Fitting an antibody to a lipoyl domain

An arginine sits on a loop of this target, a lipoyl domain-containing protein from Bacillales, beside a strand rich in valines. Our binder is an antibody Fv with heavy (HC) and light (LC) chains. All structures and binding effects here are computed, and only experiments could confirm them.

Target: MVEVKLPQTTEEPKECVVVLWYKAEGDWVEQHDVLVEMQVEKATFEIEAPVSGVLQRIFVKRAETASVGDTLATIDPAARPPRP

Starting antibody: VH: EVQLVESGAEVKKPGASVKVSCKASGYNFKKHLMHWVRQAPGQRLEWMGWINALSGYAKYSQKFQDRVTITRDTSASTAYMELSSLRSEDTAIYYCARLKPSDSDDPGSYHYLPLEYWGQGTLVTVSS VL: QSALTQPASVSGSPGQSITISCTGTSSDIGGYDGVSWFQQHPGKAPKLMLYDVSKRASGVSSRFSGSKSGNTASLTISGLQAEDEADYYCSSELDDFGFVFGGGTKLTVL

Computed backbone of the complex, before any changes:
């Protein structure tokens, strides 16, 4: 399992709120796919998938808060996705 | 069970300020936003703003941003709404409210969350 | 800031069905599926009835249903009962966790 963590995006660590997940639990994601949009005060930013795999579990949902370093989700880098 | 308990009714004169408290229990206070909504007698509900209970950052509706301050005390699991420069039209019931939690089974994306949990309301009366 | 338009009042007899409309714009109702309906009895806080246009809140009777077409959302109450007499408000969630509300509709059960 690979953890998707809230990165530090400013000089000072800031607490965020999840605005929107672009992927659901069970979805196949490719490395660099946008997973989630976060809000830090007045600004927003996006967090990308660090690896390809199945988005296994989301721990911090829309409208929930997170601190820098918190695990937002896990990705299982299992075998390649089923063909369409 | 989620509970939101607000402070008691207040009577104020024009030009004064009022600070309403909202004590939360039954959930992890700092993990969620807290909203404030008011309702003047016979009038619609008006969204005033929300606070990120973890960071303390508050966002306000354009109508109220000049006079409202939303704060919180995480150690007391309590949010506050302060409205300044009171006028008679500020006579209203002031509610704190919290969003319905996302469904943990999923999907966690693309659905919006309603205001499900409400305080009992605090009547603020502004009269000369 | 926009407001959602609802009829000021509607009425119906016990056992009938009624529909309350909520009209907004492409910036709220038309653009987002974050449509909710609240019931409010005198002296009480609003009670969530429907969300996401048509999903019923926990414990809400299947007599309450919702739909949306374009910029107009609708709440339908079938099998009217005396306890349904209340004020009803629609709301739309905006993309920044803000809300806009309708002016409310007084439902009278005759």
């Amino acid at each position: 399992m690979v953890e998707v963590k809230l990165p530090q995006t400013t000089e000072e660590p800031k607490e965020c709120v999840v605005v929107l997940w672009y992927k659901a639990e069970g979805d196949w994601v490719e490395q660099h796919d946008v997973l989630v949009e976060m809000q830090v005060e007045k600004a927003t930013f996006e967090i990308e998938a660090p690896v390809s795999g199945v988005l296994q579990r989301i721990f911090v949902k829309r409208a929930e808060t997170a601190s820098v370093g918190d695990t937002l989700a896990t990705i299982d880098p299992a075998a390649r996705p089923p063909r369409p | 069970e989620v509970q939101l308990v607000e402070s008691g009714a207040e009577v104020k004169k024009p030009g004064a300020s009022v600070k309403v408290s909202c004590k939360a229990s039954g959930y992890n206070f700092k993990k969620h936003l807290m909203h404030w909504v008011r309702q003047a007698p016979g009038q619609r509900l008006e969204w005033m703003g929300w606070i990120n209970a973890l960071s303390g950052y508050a966002k306000y509706s354009q109508k109220f941003q000049d006079r409202v301050t939303i704060t919180r005390d995480t150690s007391a699991s309590t949010a506050y709404m302060e409205l300044s420069s009171l006028r008679s039209e500020d006579t209203a019931i002031y509610y704190c409210a919290r969003l319905k939690p996302s469904d943990s089974d999923d999907p966690g994306s693309y659905h919006y969350l309603p205001l499900e949990y409400w305080g009992q309301g605090t009547l603020v009366t502004v009269s000369s | 800031q926009s407001a959602l338009t609802q009829p000021a009042s509607v009425s119906g007899s016990p056992g009938q069905s009624i529909t309350i409309s909520c009209t907004g714009t492409s910036s709220d109702i038309g653009g987002y599926d974050g449509v909710s309906w609240f019931q409010q009895h005198p002296g009480k806080a609003p009670k969530l009835m429907l969300y996401d246009v048509s999903k019923r809140a926990s414990g809400v009777s299947s007599r309450f249903s919702g739909s949306k077409s374009g910029n107009t959302a609708s709440l339908t109450i079938s099998g009217l009962q005396a306890e349904d007499e209340a004020d009803y408000y629609c709301s739309s969630e905006l993309d920044d966790f803000g809300f806009v509300f309708g002016g409310g509709t007084k439902l009278t059960v005759l």

Numbering runs sequentially along each chain, and residues without HC or LC belong to the target. Each step modifies the incumbent, the best design so far. Replacements come in groups, so explanations are inferences.

We begin with HC p.Tyr57Asn, p.Ser102Phe and p.Leu113Tyr. The tyrosine rests against Glu41 and Lys42, the serine against Lys61, the leucine against Arg62. Is this bad news for binding? Prediction: yes, it suffers badly. No reliable placement emerges. Asparagine offers less surface, while the new rings may crowd the target.

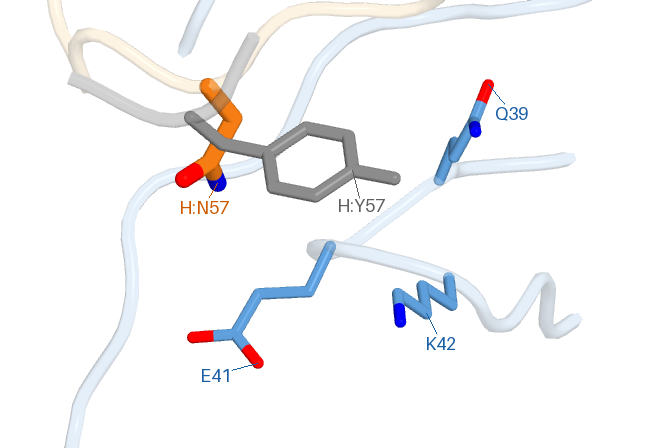
HC p.Tyr57Asn near Gln39, Glu41 and Lys42, with the old side chain gray, the new orange and target residues blue. Throughout, dashed lines are the polar contacts of just the one model drawn; only those that persist from model to model count as bonds in the text.

Next come HC p.Tyr110Trp, LC p.Asp95Ser and LC p.Phe97Arg. The tyrosine meets Leu20, the aspartate grazes Val19, and the phenylalanine covers Val17, Val19, Arg62 and Ala63. Improvement or regression? Prediction: a large regression, with no dependable pose. Arginine probably suits neither that greasy patch nor the positive Arg62.

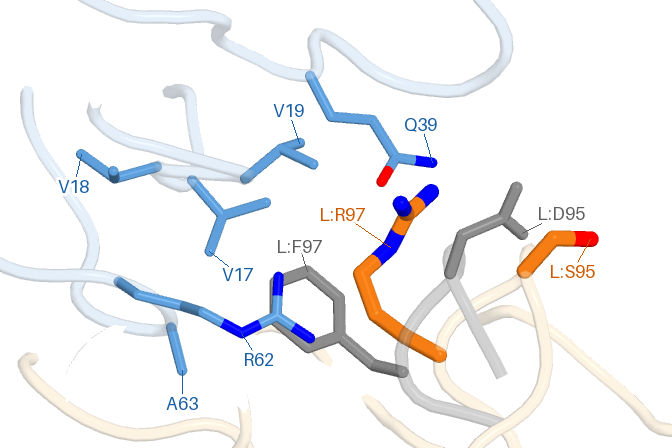
LC p.Phe97Arg and p.Asp95Ser near Val17, Val19 and Arg62.

HC p.Asn52Val, p.Leu54Glu and p.Ser109Trp replace an asparagine brushing Cys16, Val17 and Thr65, a leucine against Glu15, Thr65 and Ala66, and a serine without steady contact. Would we anticipate weaker binding? Prediction: yes, much weaker. The fit becomes uncertain, perhaps because Glu15 repels the new glutamate.

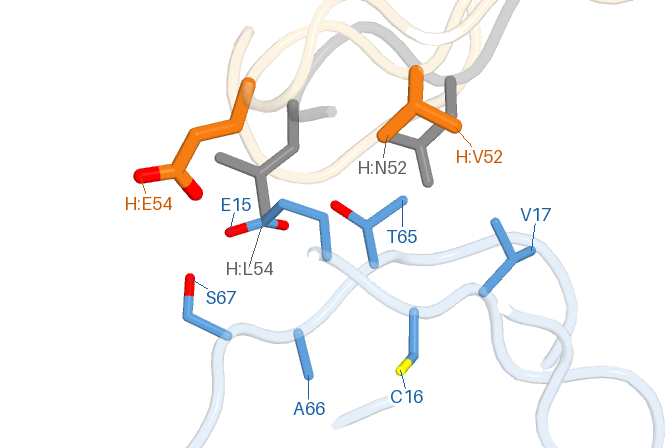
HC p.Leu54Glu and p.Asn52Val near Glu15, Thr65 and Ala66.

HC p.Leu54Tyr, HC p.Ser55Pro and LC p.Phe97Tyr alter that same leucine, a serine skimming Glu15, and the ring over the valines. Stronger or weaker? Prediction: far weaker, with no settled pose. Burying a hydroxyl can be costly, and proline may distort its loop.

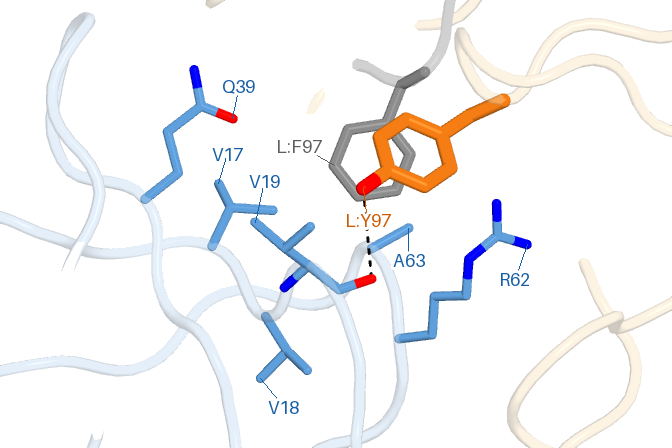
LC p.Phe97Tyr near Val17, Val19 and Arg62.

HC p.Tyr57Ile and p.Leu113Ile put isoleucine at the contacts with Glu41 and Lys42 and with Arg62. Does binding suffer? Prediction: yes, severely, and the placement is unresolved. Isoleucine branches near the backbone, so it may copy neither a flat ring nor leucine's shape.

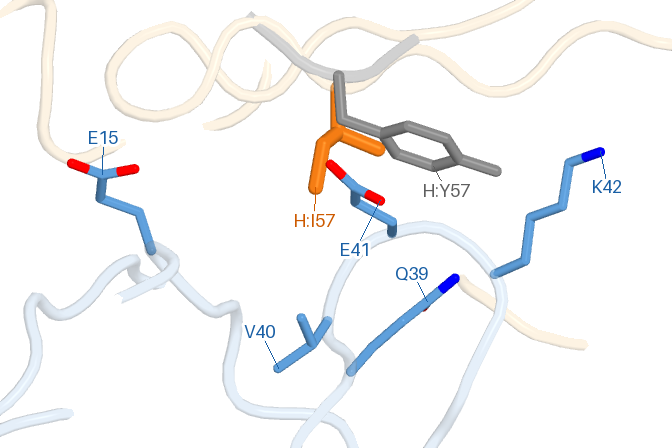
HC p.Tyr57Ile near Glu41 and Lys42.

LC p.Glu93Arg, p.Asp95Ser and p.Phe97Trp change the glutamate salt-bridged to Arg62, along with both LC residues touching Val19. Is that an advance or a setback? Prediction: a major setback, without a trustworthy pose. Charge reversal likely turns attraction into repulsion, and tryptophan may be too bulky.

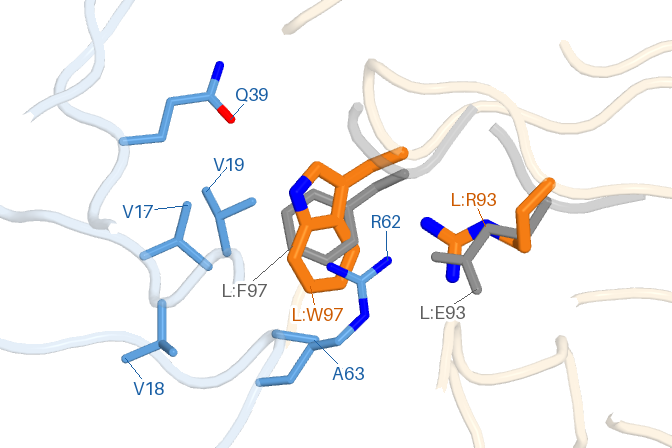
LC p.Phe97Trp and p.Glu93Arg near Val17, Val19 and Arg62.

HC p.Tyr57Gln and p.Tyr112Ile remove two rings, one against Glu41 and Lys42, the other against Arg62. Should we expect a looser hold? Prediction: yes, much looser. No clear binding mode appears. Aromatic faces pair well with long charged side chains, and these substitutes may not.

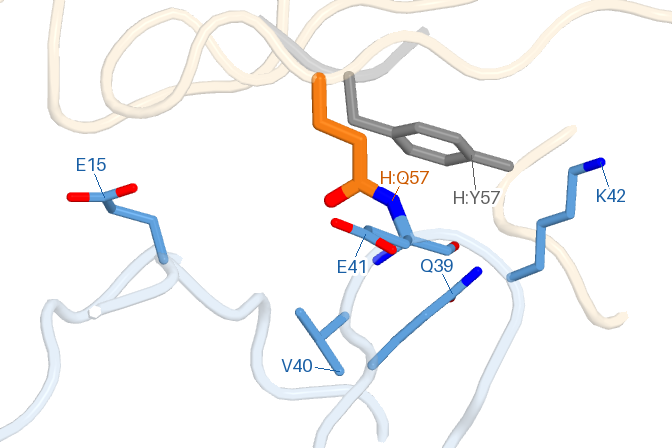
HC p.Tyr57Gln near Glu41 and Lys42.

HC p.Leu54Ile, p.Ser55Thr and p.Pro107Gly affect the pair beside Glu15 and a proline leaning on Ala24. Does this bind more or less strongly? Prediction: far less, with no credible pose. Even conservative swaps may fit poorly when both add branching near the backbone.

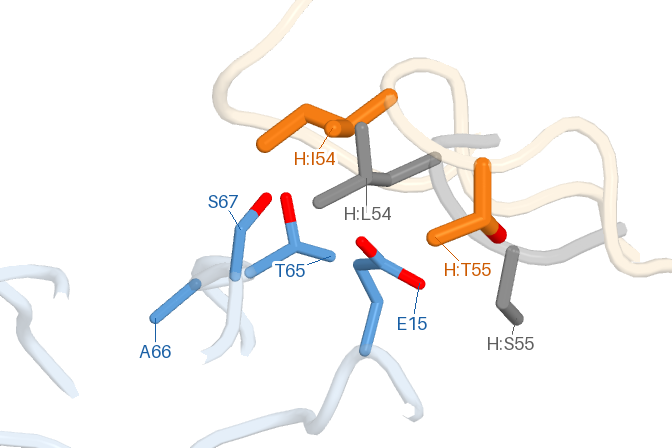
HC p.Leu54Ile and p.Ser55Thr near Glu15, Thr65 and Ala66.

HC p.Leu33Ile, p.Tyr57His and p.Leu113Gly change residues touching Val17, the Glu41 and Lys42 pair, and Arg62, respectively. Bad news? Prediction: yes, binding drops sharply and the pose is indeterminate. Histidine offers a smaller ring, and glycine leaves no side chain to cover Arg62.

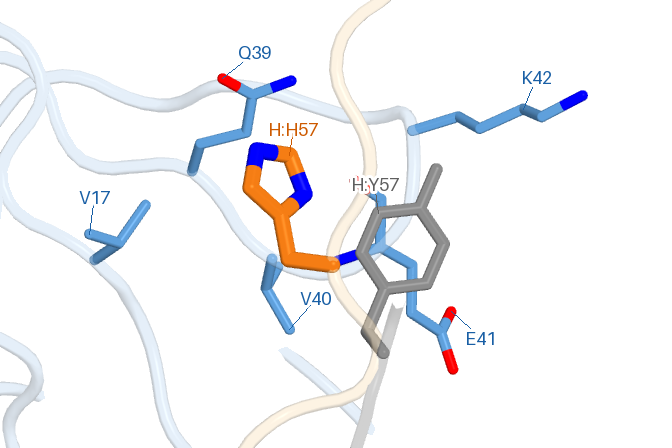
HC p.Tyr57His near Glu41 and Lys42.

HC p.Pro107Gly, HC p.Gly108Glu and LC p.Leu94Ile replace the proline on Ala24, a glycine lacking steady contact, and a leucine grazing Arg62. Improvement or regression? Prediction: neither, it performs on par. HC Gly107 only brushes Ala24, and the other two make no lasting contact. These positions seem peripheral, but the incumbent stays.

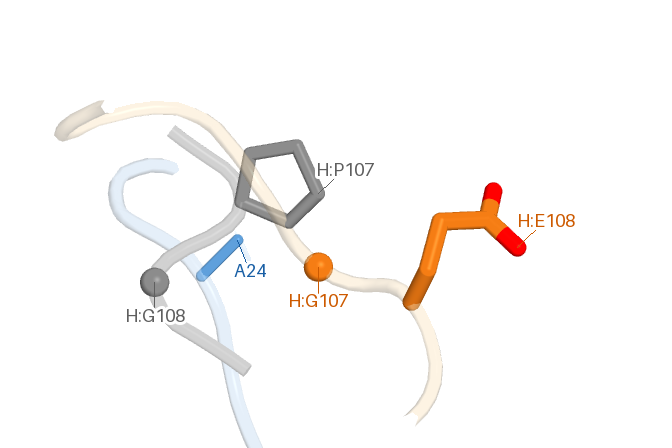
HC p.Pro107Gly and p.Gly108Glu near Ala24.

HC p.Lys30Asn, HC p.Tyr112Asn and LC p.Phe97Leu swap a lysine whose backbone hydrogen-bonds to Thr65 and two rings touching Arg62. Would we anticipate weaker binding? Prediction: yes, far weaker, with no convincing placement. Leucine is hydrophobic but may not span the patch as phenylalanine does.

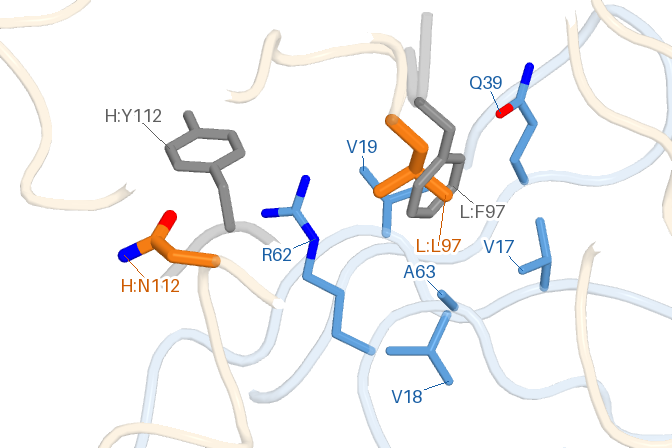
LC p.Phe97Leu and HC p.Tyr112Asn near Val17, Val19 and Arg62.

HC p.Asp105Pro and p.Asp106Ile replace aspartates that just reach Glu25 and Ala24. Stronger or weaker? Prediction: stronger, and this becomes the incumbent. HC Pro105 nestles against Trp21 and Ile58, while HC Ile106 has no steady partner. Added hydrophobic contact and less negative charge near Glu25 may both help.

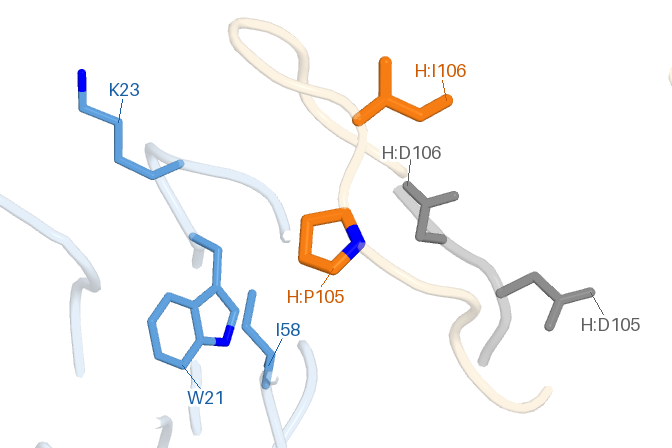
HC p.Asp105Pro and p.Asp106Ile near Trp21, Lys23 and Ile58.

HC p.Asn52Thr, p.Leu54Phe and p.Ser102Thr revisit two residues around Glu15 and Thr65, plus the serine against Lys61. Does binding suffer? Prediction: yes, it falls. HC Thr52 and the backbones of HC Phe54 and HC Ser55 hydrogen-bond to Glu15, as the HC Thr102 backbone does to Lys61. But the new ring trades Thr65 and Ala66 for Ser67, and HC Trp50 leaves Gln39. The lost packing may outweigh the new bonds.

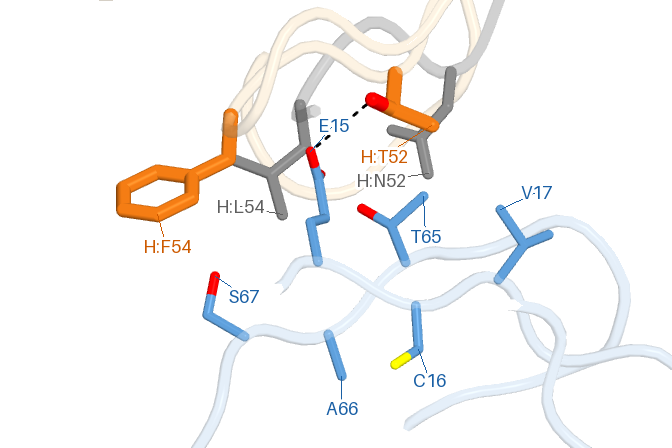
HC p.Leu54Phe and p.Asn52Thr near Glu15, Thr65, Ala66 and Ser67.

HC p.His32Ser, HC p.Ser104Gly and LC p.Glu93Asp shorten a histidine brushing Ala63, Glu64 and Thr65, a serine skimming Lys61, and the salt-bridge partner of Arg62. Advance or setback? Prediction: a large setback, with the pose in doubt. Aspartate keeps the charge but may lack the reach.

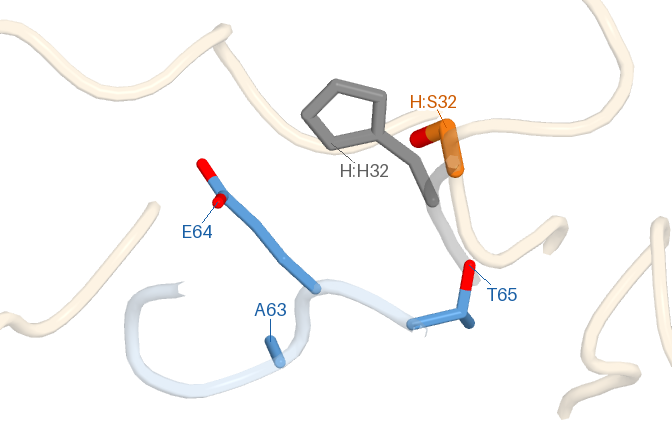
HC p.His32Ser near Ala63, Glu64 and Thr65.

HC p.Tyr110Arg, p.His111Asp and p.Tyr112Pro replace a tyrosine against Leu20 and two residues that only graze Arg62 in the incumbent. Should we expect a looser hold? Prediction: no, a tighter one, giving a new incumbent. HC Arg110 forms a salt bridge with Glu37, and HC Asp111 makes a backbone hydrogen bond with Arg62. These gains apparently offset placing like charge near Arg62. HC Pro112 has no steady contact, and HC Pro105 slips off Ile58.

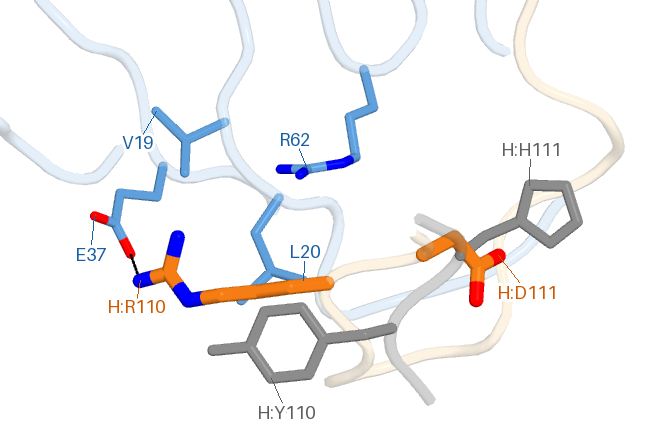
HC p.Tyr110Arg and p.His111Asp near Leu20, Glu37 and Arg62.

HC p.Leu99Phe, HC p.Leu113Arg and LC p.Phe97Ile change a leucine brushing Ala63, the leucine on Arg62, and the ring over Val17, Arg62 and Ala63. Stronger or weaker? Prediction: far weaker, with no reliable fit. Another positive charge near Arg62 and the missing ring are both plausible causes.

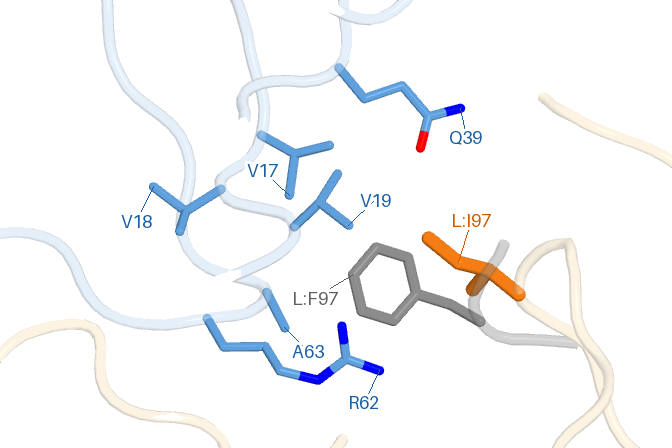
LC p.Phe97Ile near Val17, Arg62 and Ala63.

HC p.His32Leu, p.Asp111Gln and p.Pro114Thr replace the histidine now against Glu64, the aspartate bonded to Arg62, and a proline without steady contact. Is this bad news? Prediction: no, binding rises, and the variant takes over. HC Leu32 keeps the Glu64 contact. HC Gln111 retains the backbone bond, lies along Arg62 and hydrogen-bonds to the Trp21 backbone, possibly using its extra reach. HC Thr114 stays clear. Elsewhere, HC Leu99 settles on Ala63, HC Ser102 bonds to Lys61 and HC Pro105 regains Ile58, though HC Gly108 loses a backbone bond to Trp21.

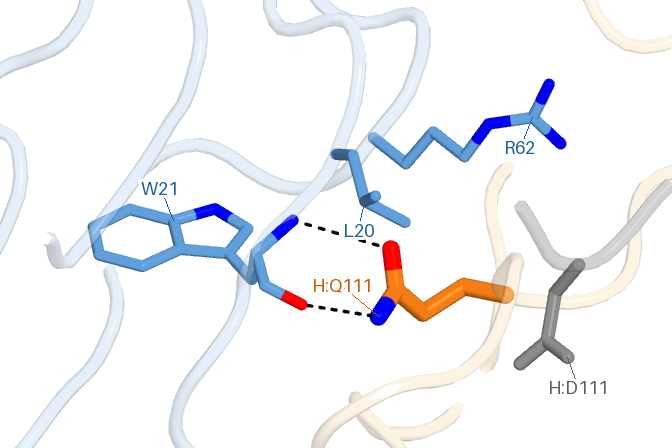
HC p.Asp111Gln near Leu20, Trp21 and Arg62.

HC p.Pro101Val, HC p.Ser109Phe and LC p.Phe97Met alter light contacts with Glu64 and Leu20, and the ring over Val17, Arg62 and Ala63. Improvement or regression? Prediction: a large regression. HC Val101 grazes Lys61 and HC Phe109 meets Tyr22. LC Met97 holds Val17 and Ala63 but loses Arg62, suggesting that the aromatic face matters.

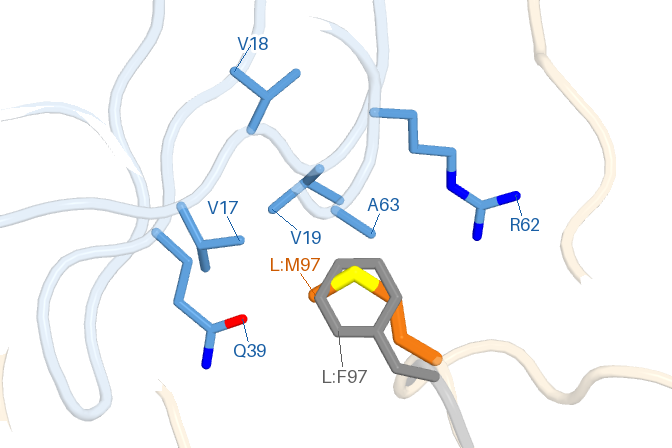
LC p.Phe97Met near Val17, Arg62 and Ala63.

The best design carries HC p.His32Leu, p.Asp105Pro, p.Asp106Ile, p.Tyr110Arg, p.His111Gln, p.Tyr112Pro and p.Pro114Thr. It is predicted to bind far better than the start, with moderate confidence in the modelled interface.

Final antibody: VH: EVQLVESGAEVKKPGASVKVSCKASGYNFKKLLMHWVRQAPGQRLEWMGWINALSGYAKYSQKFQDRVTITRDTSASTAYMELSSLRSEDTAIYYCARLKPSDSPIPGSRQPLTLEYWGQGTLVTVSS VL: QSALTQPASVSGSPGQSITISCTGTSSDIGGYDGVSWFQQHPGKAPKLMLYDVSKRASGVSSRFSGSKSGNTASLTISGLQAEDEADYYCSSELDDFGFVFGGGTKLTVL

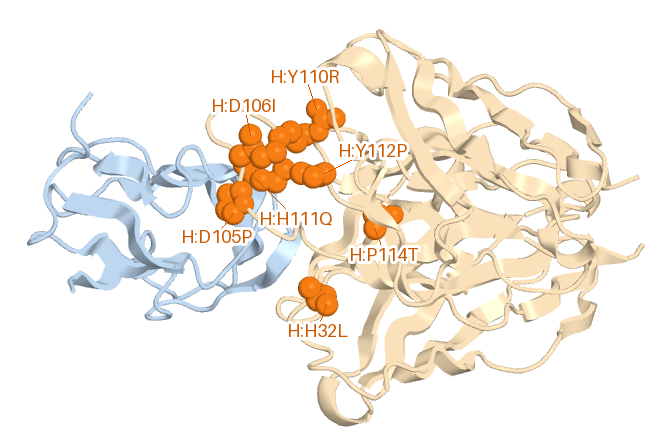
The final complex, with the target pale blue, the antibody pale orange and changed side chains as orange spheres.

What does this target want? The predictions favor surrounding Arg62 with a full-length acidic side chain at LC Glu93, an aromatic face at LC Phe97 that also covers Val17 and Ala63, and a leucine at HC position 113. They favor keeping HC Leu54 against Thr65 and Ala66, HC Tyr57 against Glu41 and Lys42, and the backbone bonds from HC Lys30 and HC Lys31 to Thr65.

The room for gains lies mainly in the third HC loop, with a compact hydrophobic proline against Trp21 and Ile58 and a neutral, polar glutamine bridging Trp21 and Arg62. HC Arg110 is less certain, since its Glu37 bridge is absent from the final model while its charge remains near Arg62.

The predictions argue against reversing or shortening LC Glu93, or trading packing for hydrogen bonds around Glu15. Every variant altering LC Phe97 or HC Leu54, Tyr57 or Leu113 does worse, even with similar side chains, although none tests a replacement alone.